Designing a nanobody against a bacterial DUF4298 domain-containing protein

Target, a DUF4298 domain-containing protein from bacteria: MKVLDKLKLLKEAYSDEVELDRVLGKLLDIVLSQYRLRLERYNEELQKFEARYGMKSDEFYRRFEAGELGDAMDFFEWAGLYELRLDILEKIHRLESAS

Starting nanobody, numbered sequentially rather than by an antibody scheme: EVQLVESGGGLVQPGGSLRLSCAASGFTFSDYHMSWVRQAPGKGLEWIGRITIRGRAFYNPSLKSLVTISRDNSKNTLYLQMNSLRAEDTATYYCARVPEDLAGRSWYDLDALDYWGQGTTVTVSS

Backbone model:
């Protein structure tokens, strides 16, 4: 059964649009909670790099992209983690803006 | 059903060039860092490089001058360009996905890669 078929059946089962809206909202809250937990893990790992190098991640990323810091393995790992954090923040923002 | 399918392998003469592709499906490709790994006959796995979701690549220092990794997120495709190929570059080449949460594993740890393609074979022979 495909996603669109499942959505159709749910709409038919919930003749009260208010009740279906509430149920869908609960599902989105679960997704949002999962995104926030992932953000927390990214922040924890970023803080380890910040402590090790004495620099905030947004300053690091700007300087790394500008070529000011070189190509150490740690810097590439730090940059990739920062990019994932930016991506999950955009996803969180999108879900929060829809409510 | 995450799927990674490599293509573009084959026989090439020493000094030649080859471009490998990895077609991704079953997941949001643009959300994942990706990696290339190879295994020469009778040898262990060798990490080639990784590329971030925004396209920044980091390479194994021993291979840096020979390879370029790129991605096209609009086509769900990862690429490996190889130049000036040598007999020791004969290997099976794998594309692999980096999970969103490494759960404390090192970024370059091959055991951290969660999905692998079946590989494509490159043979460099005169």
């Amino acid at each position: 059964m495909k996603v669109l078929d499942k959505l159709k059946l749910l709409k038919e089962a919930y003749s009260d649009e208010v009740e279906l809206d509430r149920v869908l909202g609960k599902l989105l809250d679960i997704v949002l909670s999962q995104y926030r937990l992932r953000l927390e893990r990214y922040n924890e790992e970023l803080q380890k790099f910040e402590a090790r190098y004495g620099m905030k991640s947004d300053e690091f990323y700007r300087r790394f992209e500008a070529g000011e810091l070189g190509d150490a393995m740690d810097f590439f790992e730090w940059a990739g983690l920062y990019e994932l954090r930016l991506d999950i923040l955009e996803k969180i923002h999108r879900l929060e803006s829809a409510s | 059903e995450v799927q990674l399918v490599e293509s573009g392998g084959g026989l090439v003469q020493p000094g030649g060039s080859l471009r490998l592709s990895c077609a991704a499906s079953g997941f949001t490709f643009s959300d994942y860092h990706m990696s290339w790994v190879r295994q020469a006959p009778g040898k262990g796995l060798e990490w080639i490089g990784r590329i971030t979701i925004r396209g920044r690549a980091f390479y194994n220092p021993s291979l840096k001058s020979l390879v370029t990794i790129s991605r096209d997120n609009s086509k769900n495709t990862l690429y490996l360009q190889m130049n000036s190929l040598r007999a020791e570059d004969t290997a099976t080449y794998y594309c692999a996905r980096v999970p969103e949460d490494l759960a404390g594993r090192s970024w370059y740890d091959l055991d951290a890669l969660d999905y692998w393609g079946q590989g494509t074979t490159v043979t460099v022979s005169s």

Nothing was measured in a lab: the structures were computed, and each effect was judged from the predicted interface.

1. The first candidate carried F58M in the binder's CDR2, and predicted binding was about the same as for the starting design. Phenylalanine had rested against target D71, A72, M73 and F76, whereas methionine reached only M73 and F76. Binder W107 also gained a backbone hydrogen bond to target E77. The ring appeared dispensable, and the starting design remained the running best.

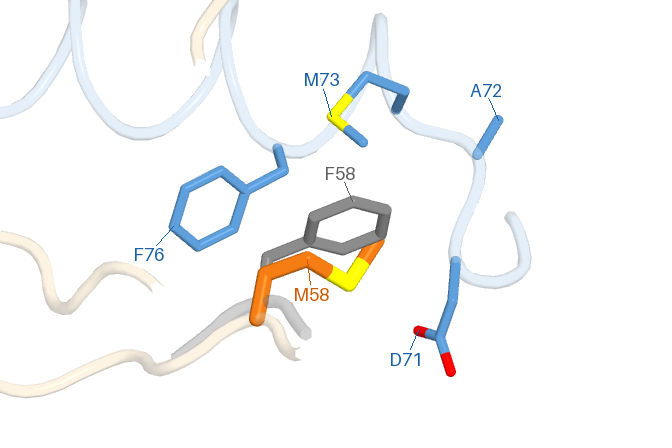
F58M beside target D71, A72, M73 and F76, with the old side chain in gray, the new one in orange and target residues in blue. Only one of the repeated predictions is pictured each time, with dashes for its possible hydrogen bonds; the description keeps to bonds found in a majority of the models.

2. With R54H in CDR2, predicted binding was weaker. Both arginine and histidine lay against target E83 and hydrogen-bonded to it through the backbone, so the contacts did not explain the loss. The change was dropped.

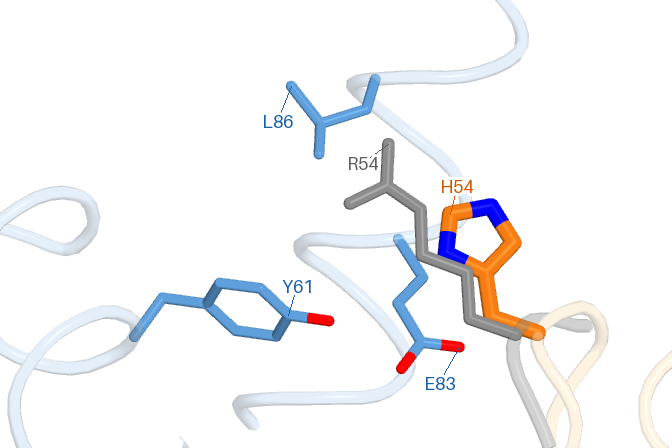
R54H with target Y61, E83 and L86.

3. D31E in CDR1 was expected to make little difference. The longer acid kept the salt bridge to target K91 and added one to target R38, but still sat near the like charge of target D87. New salt bridges elsewhere, from binder R56 to target E83 and binder E100 to target R41, brought no net benefit either. D31 stayed.

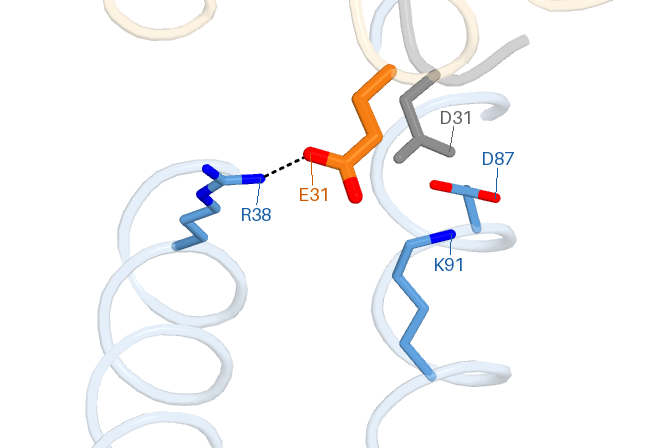
D31E among target R38, D87 and K91.

4. I53D in CDR2 made predicted binding far weaker and was discarded. Isoleucine had nestled against target E83, L84 and D87, and the variant could not be placed reliably on the target. Aspartate probably both removed a nonpolar contact with L84 and brought a negative charge between the acids.

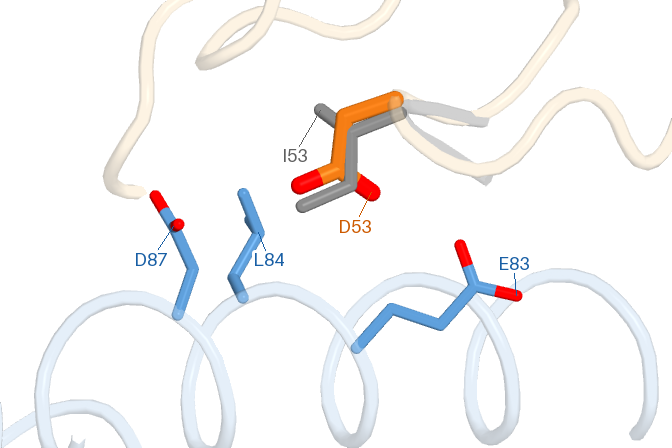
I53D laid onto the earlier design's pose, with target E83, L84 and D87.

5. This candidate combined R56Y in CDR2 with D101G in CDR3, and predicted binding held level. Tyrosine kept arginine's contact with target F64 and also reached target E65, forming a hydrogen bond. Glycine gave up the salt bridge to target R41 and only grazed that area. A gain may have offset a loss, or both changes may have been neutral. Neither was kept.

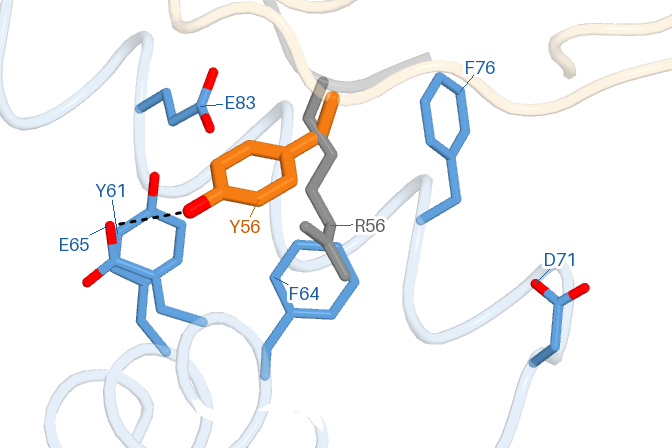
R56Y with target Y61, F64, E65 and F76.

6. E100L in CDR3 gave stronger predicted binding. Glutamate had formed a salt bridge with target R38. Leucine lost it, yet still leaned on R38 and kept the backbone hydrogen bond to target Y42. Arginine has a nonpolar stem, and covering it with leucine may have been worth more than an ion pair that costs both partners some of their water. This candidate became the running best.

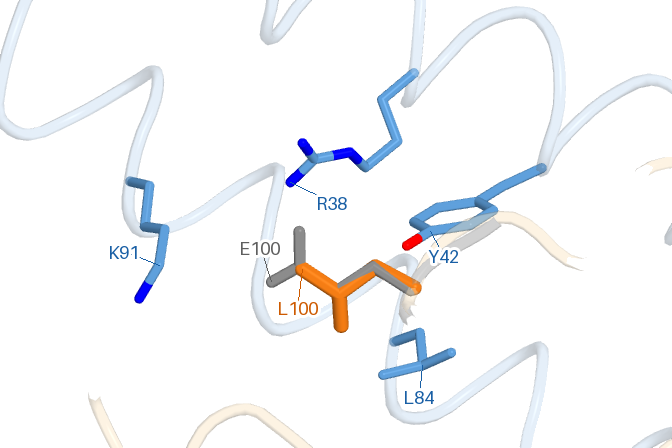
E100L with target R38, Y42, L84 and K91.

7. Made on top of E100L, R56F in CDR2 was expected to help. In the running best, arginine had touched target F64 and F76 and formed a salt bridge with target E65. Phenylalanine settled against F64 and E65, while binder I53 gained a backbone hydrogen bond to target E83. A nonpolar neighbor plausibly suited the ring of F64 better than a charged one. The running best now carried E100L and R56F.

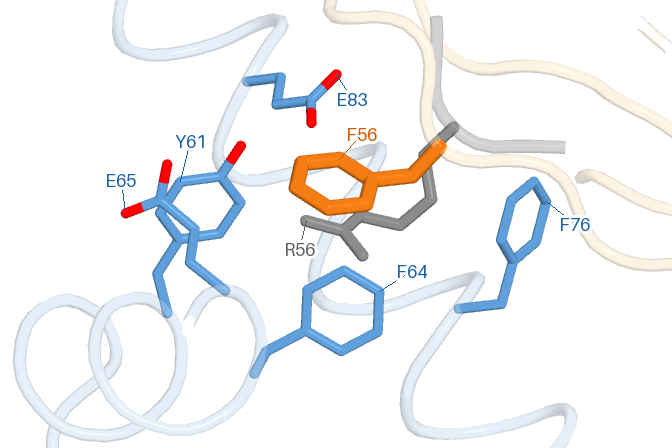
R56F near target F64, E65, F76 and E83.

8. R50K in CDR2 left predicted binding essentially unchanged. Lysine met target F76 as arginine had, suggesting that this contact did not require arginine's flat guanidinium group. R50 was retained.

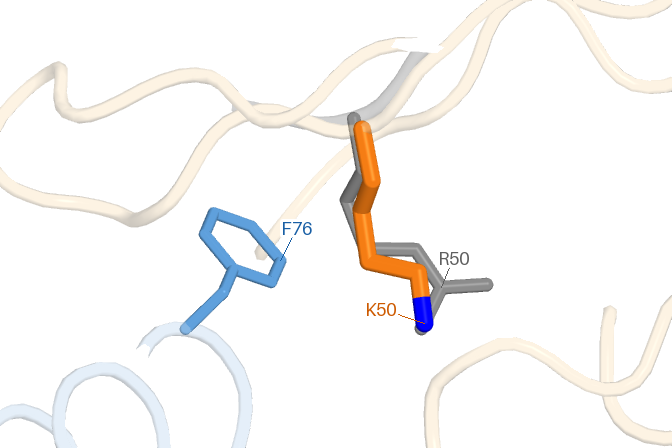
R50K beside target F76.

9. F58M, tried on the current running best, was again expected neither to help nor to hurt. Methionine held on to target M73 and F76 but not D71 or A72, and binder R50 and T52 drew away from F76. The interface seemed tolerant of thinner contact here, though the change was not adopted.

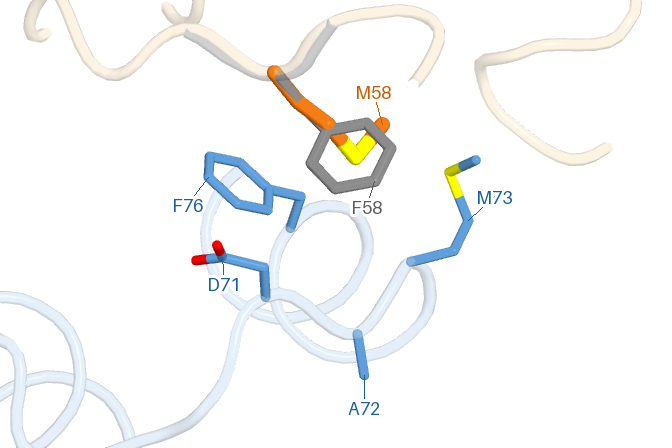
F58M with target D71, A72, M73 and F76.

10. Predicted binding stayed about level with R54K in CDR2. Lysine preserved both the close contact and the backbone hydrogen bond with target E83, which probably made it an adequate substitute. Elsewhere, binder S106 gained a hydrogen bond to target E77, and binder F58 lost touch with target D71. The running best stood.

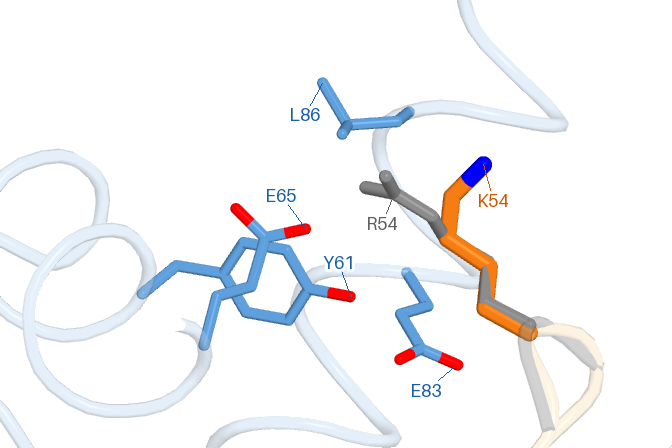
R54K with target Y61, E65, E83 and L86.

11. D31N in CDR1 and T52F in CDR2 were together expected to hurt. Asparagine escaped the like charge of target D87 but reduced the salt bridge with target K91 to a hydrogen bond. Phenylalanine spread over target F64, F76, A79, G80 and E83, yet could not make threonine's hydrogen bond to E83. The backbone bond from binder I53 to E83 vanished too. Lost polar contacts may have outweighed the broader coverage, but neither change could be blamed alone. Both were dropped.

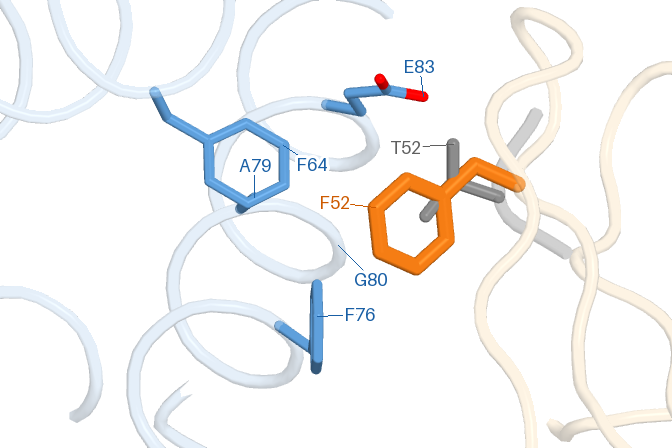
T52F with target F64, F76, A79, G80 and E83.

12. D101W in CDR3 had no clear effect on predicted binding. The salt bridge to target R41 gave way to an indole ring lying against target R41 and Y42. Such different side chains faring alike suggested a permissive position, and D101 stayed.

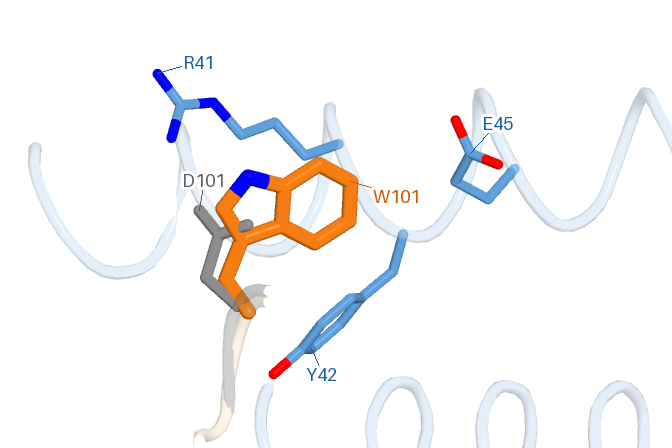
D101W near target R41, Y42 and E45.

13. When H33L in CDR1 was paired with T52I in CDR2, predicted binding was far weaker. Histidine had touched target G80 and L84 and hydrogen-bonded to the backbone of G80, while leucine kept only the L84 contact. Isoleucine at 52 reached target F64, A79, G80 and E83 but lacked the hydroxyl that had bonded to E83. Binder I53 also slipped off target L84 and D87. The lost hydrogen bonds had probably helped seat the loops on the helix, although the share of each change was unknown. The pair was rejected.

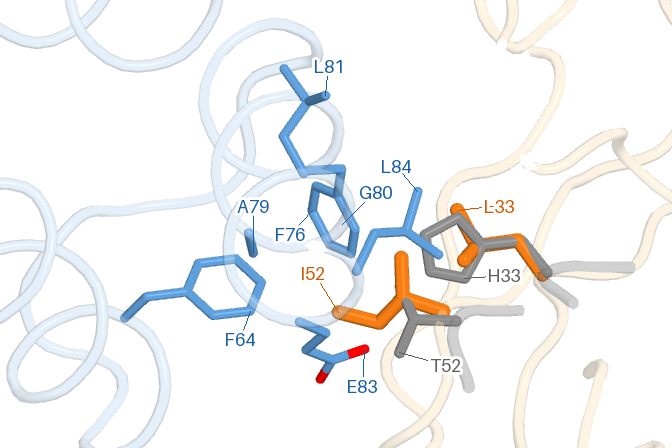
T52I and H33L with target F64, A79, G80, E83 and L84.

14. R54E in CDR2 was expected to hurt severely. Arginine had sat against target E83, and with glutamate no dependable bound arrangement emerged. Repulsion from E83 was the likely cause, echoing I53D next door. R54 remained.

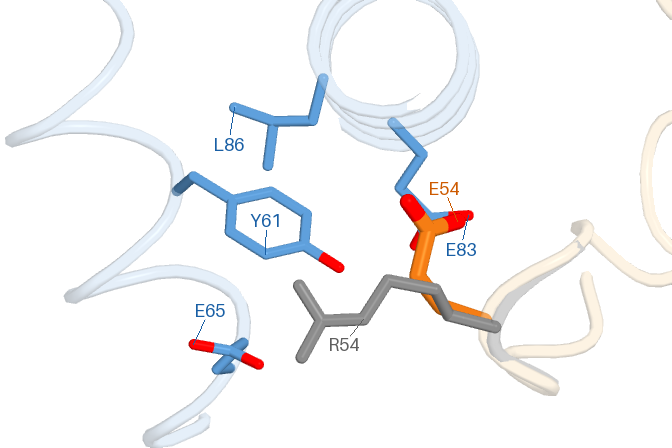
R54E laid onto the earlier design's pose, with target Y61, E65, E83 and L86.

15. With R50I in CDR2, predicted binding matched the running best. Isoleucine contacted target F76 just as arginine and lysine had, so a positive charge seemed unnecessary here. The change was not carried forward.

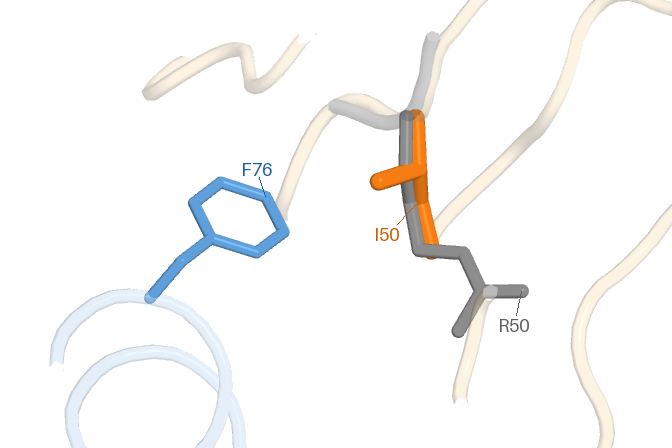
R50I next to target F76.

16. F58G in CDR2 came together with W107F in CDR3, and predicted binding was stronger. Glycine surrendered nearly all of the old contact with target D71, A72, M73 and F76. At 107, tryptophan had touched only target E77 in the running best, whereas phenylalanine engaged M73, F76 and E77. Binder R50 and T52 no longer pressed against F76, but R50 gained a hydrogen bond to its backbone. Less bulk may have let the loops settle better around this helix, though neither change was tested alone. Both joined the running best.

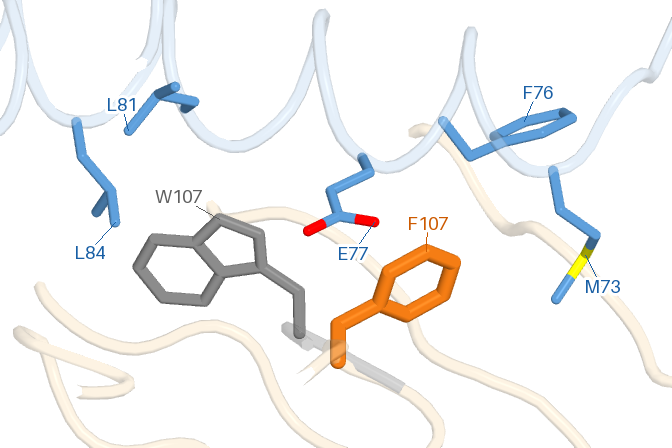
W107F with target M73, F76, E77, L81 and L84.

17. R54T in CDR2 was expected to be neutral. Threonine kept arginine's contact and backbone hydrogen bond with target E83 and added a side-chain hydrogen bond to it. Position 54 therefore did not seem to need a positive charge, at least in this design. The running best was unchanged.

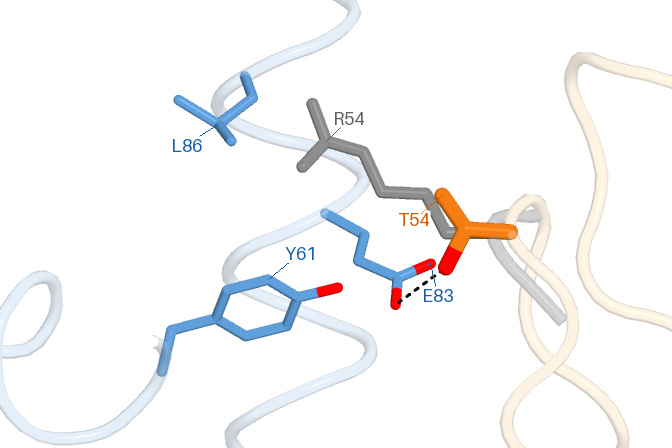
R54T near target Y61, E83 and L86.

18. Predicted binding hardly moved with F56V in CDR2. Valine touched target F76 instead of F64 and E65, and binder I53 lost its backbone hydrogen bond to target E83. The earlier gain from R56F may thus have owed more to nonpolar character than to the ring itself. F56 was kept.

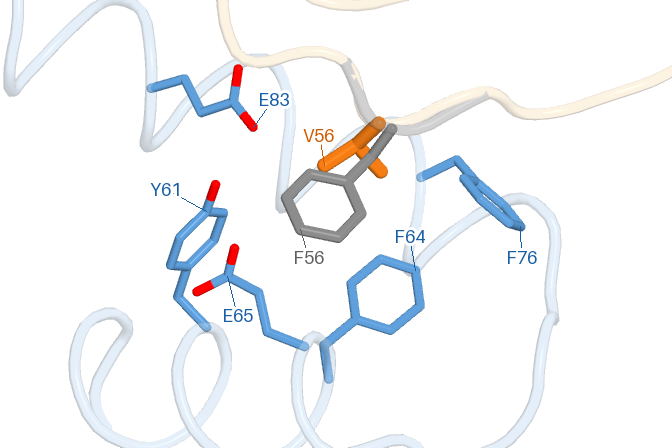
F56V with target F64, E65, F76 and E83.

19. A57D in CDR2 and L100N in CDR3 jointly gave weaker predicted binding. Residue 57 only brushed target F76 before and after, and asparagine kept leucine's contact with target R38 and its backbone bond to target Y42. The contacts offered no explanation. A nonpolar preference at 100 would fit both this result and E100L, but the new charge at 57 could also have been responsible. Neither change was kept.

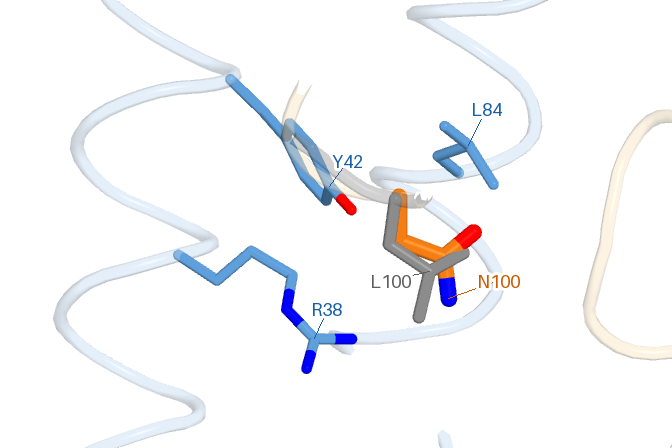
L100N with target R38, Y42 and L84.

The best design overall was candidate 16, which carried R56F, F58G, E100L and W107F. Its predicted binding was far stronger than that of the starting nanobody, and its interface was modelled with confidence.

Final sequence: EVQLVESGGGLVQPGGSLRLSCAASGFTFSDYHMSWVRQAPGKGLEWIGRITIRGFAGYNPSLKSLVTISRDNSKNTLYLQMNSLRAEDTATYYCARVPLDLAGRSFYDLDALDYWGQGTTVTVSS

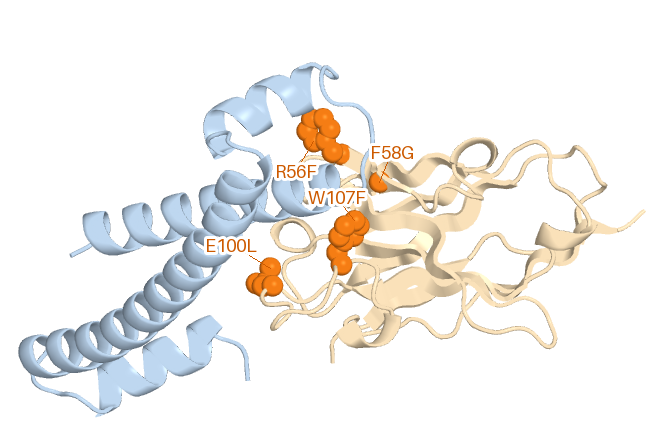
The whole final complex, with the target in pale blue, the binder in pale orange and the side chains that differ from the start as orange spheres.

At the center of the interface, the predictions favored a binder that gripped the target helix bearing G80, E83, L84 and D87. Binder H33 hydrogen-bonded to the backbone of G80, the hydroxyl of binder T52 and the backbone at 53 and 54 bonded to E83, and binder I53 supplied a nonpolar contact with L84. This argued for keeping histidine at 33, a small hydrogen-bonding residue at 52 and a hydrophobic one at 53, with arginine, lysine or threonine at 54.

Around that center, the predictions favored nonpolar binder side chains, even at the price of a salt bridge: phenylalanine or valine at 56, near target F64 and F76, and leucine at 100, against target R38. Phenylalanine at 107, paired with glycine at 58, suited target M73, F76 and E77, while binder W47 and Y108 also covered M73. Salt bridges persisted from binder D31 to target K91 and from binder framework K64 to target D71. Binder positions 50 and 101 accepted quite different side chains.

The predictions most clearly disfavored acids at binder positions 53 and 54, beside target E83. They also went against histidine at 54, the pairs that put a larger nonpolar residue at 52, and A57D combined with L100N.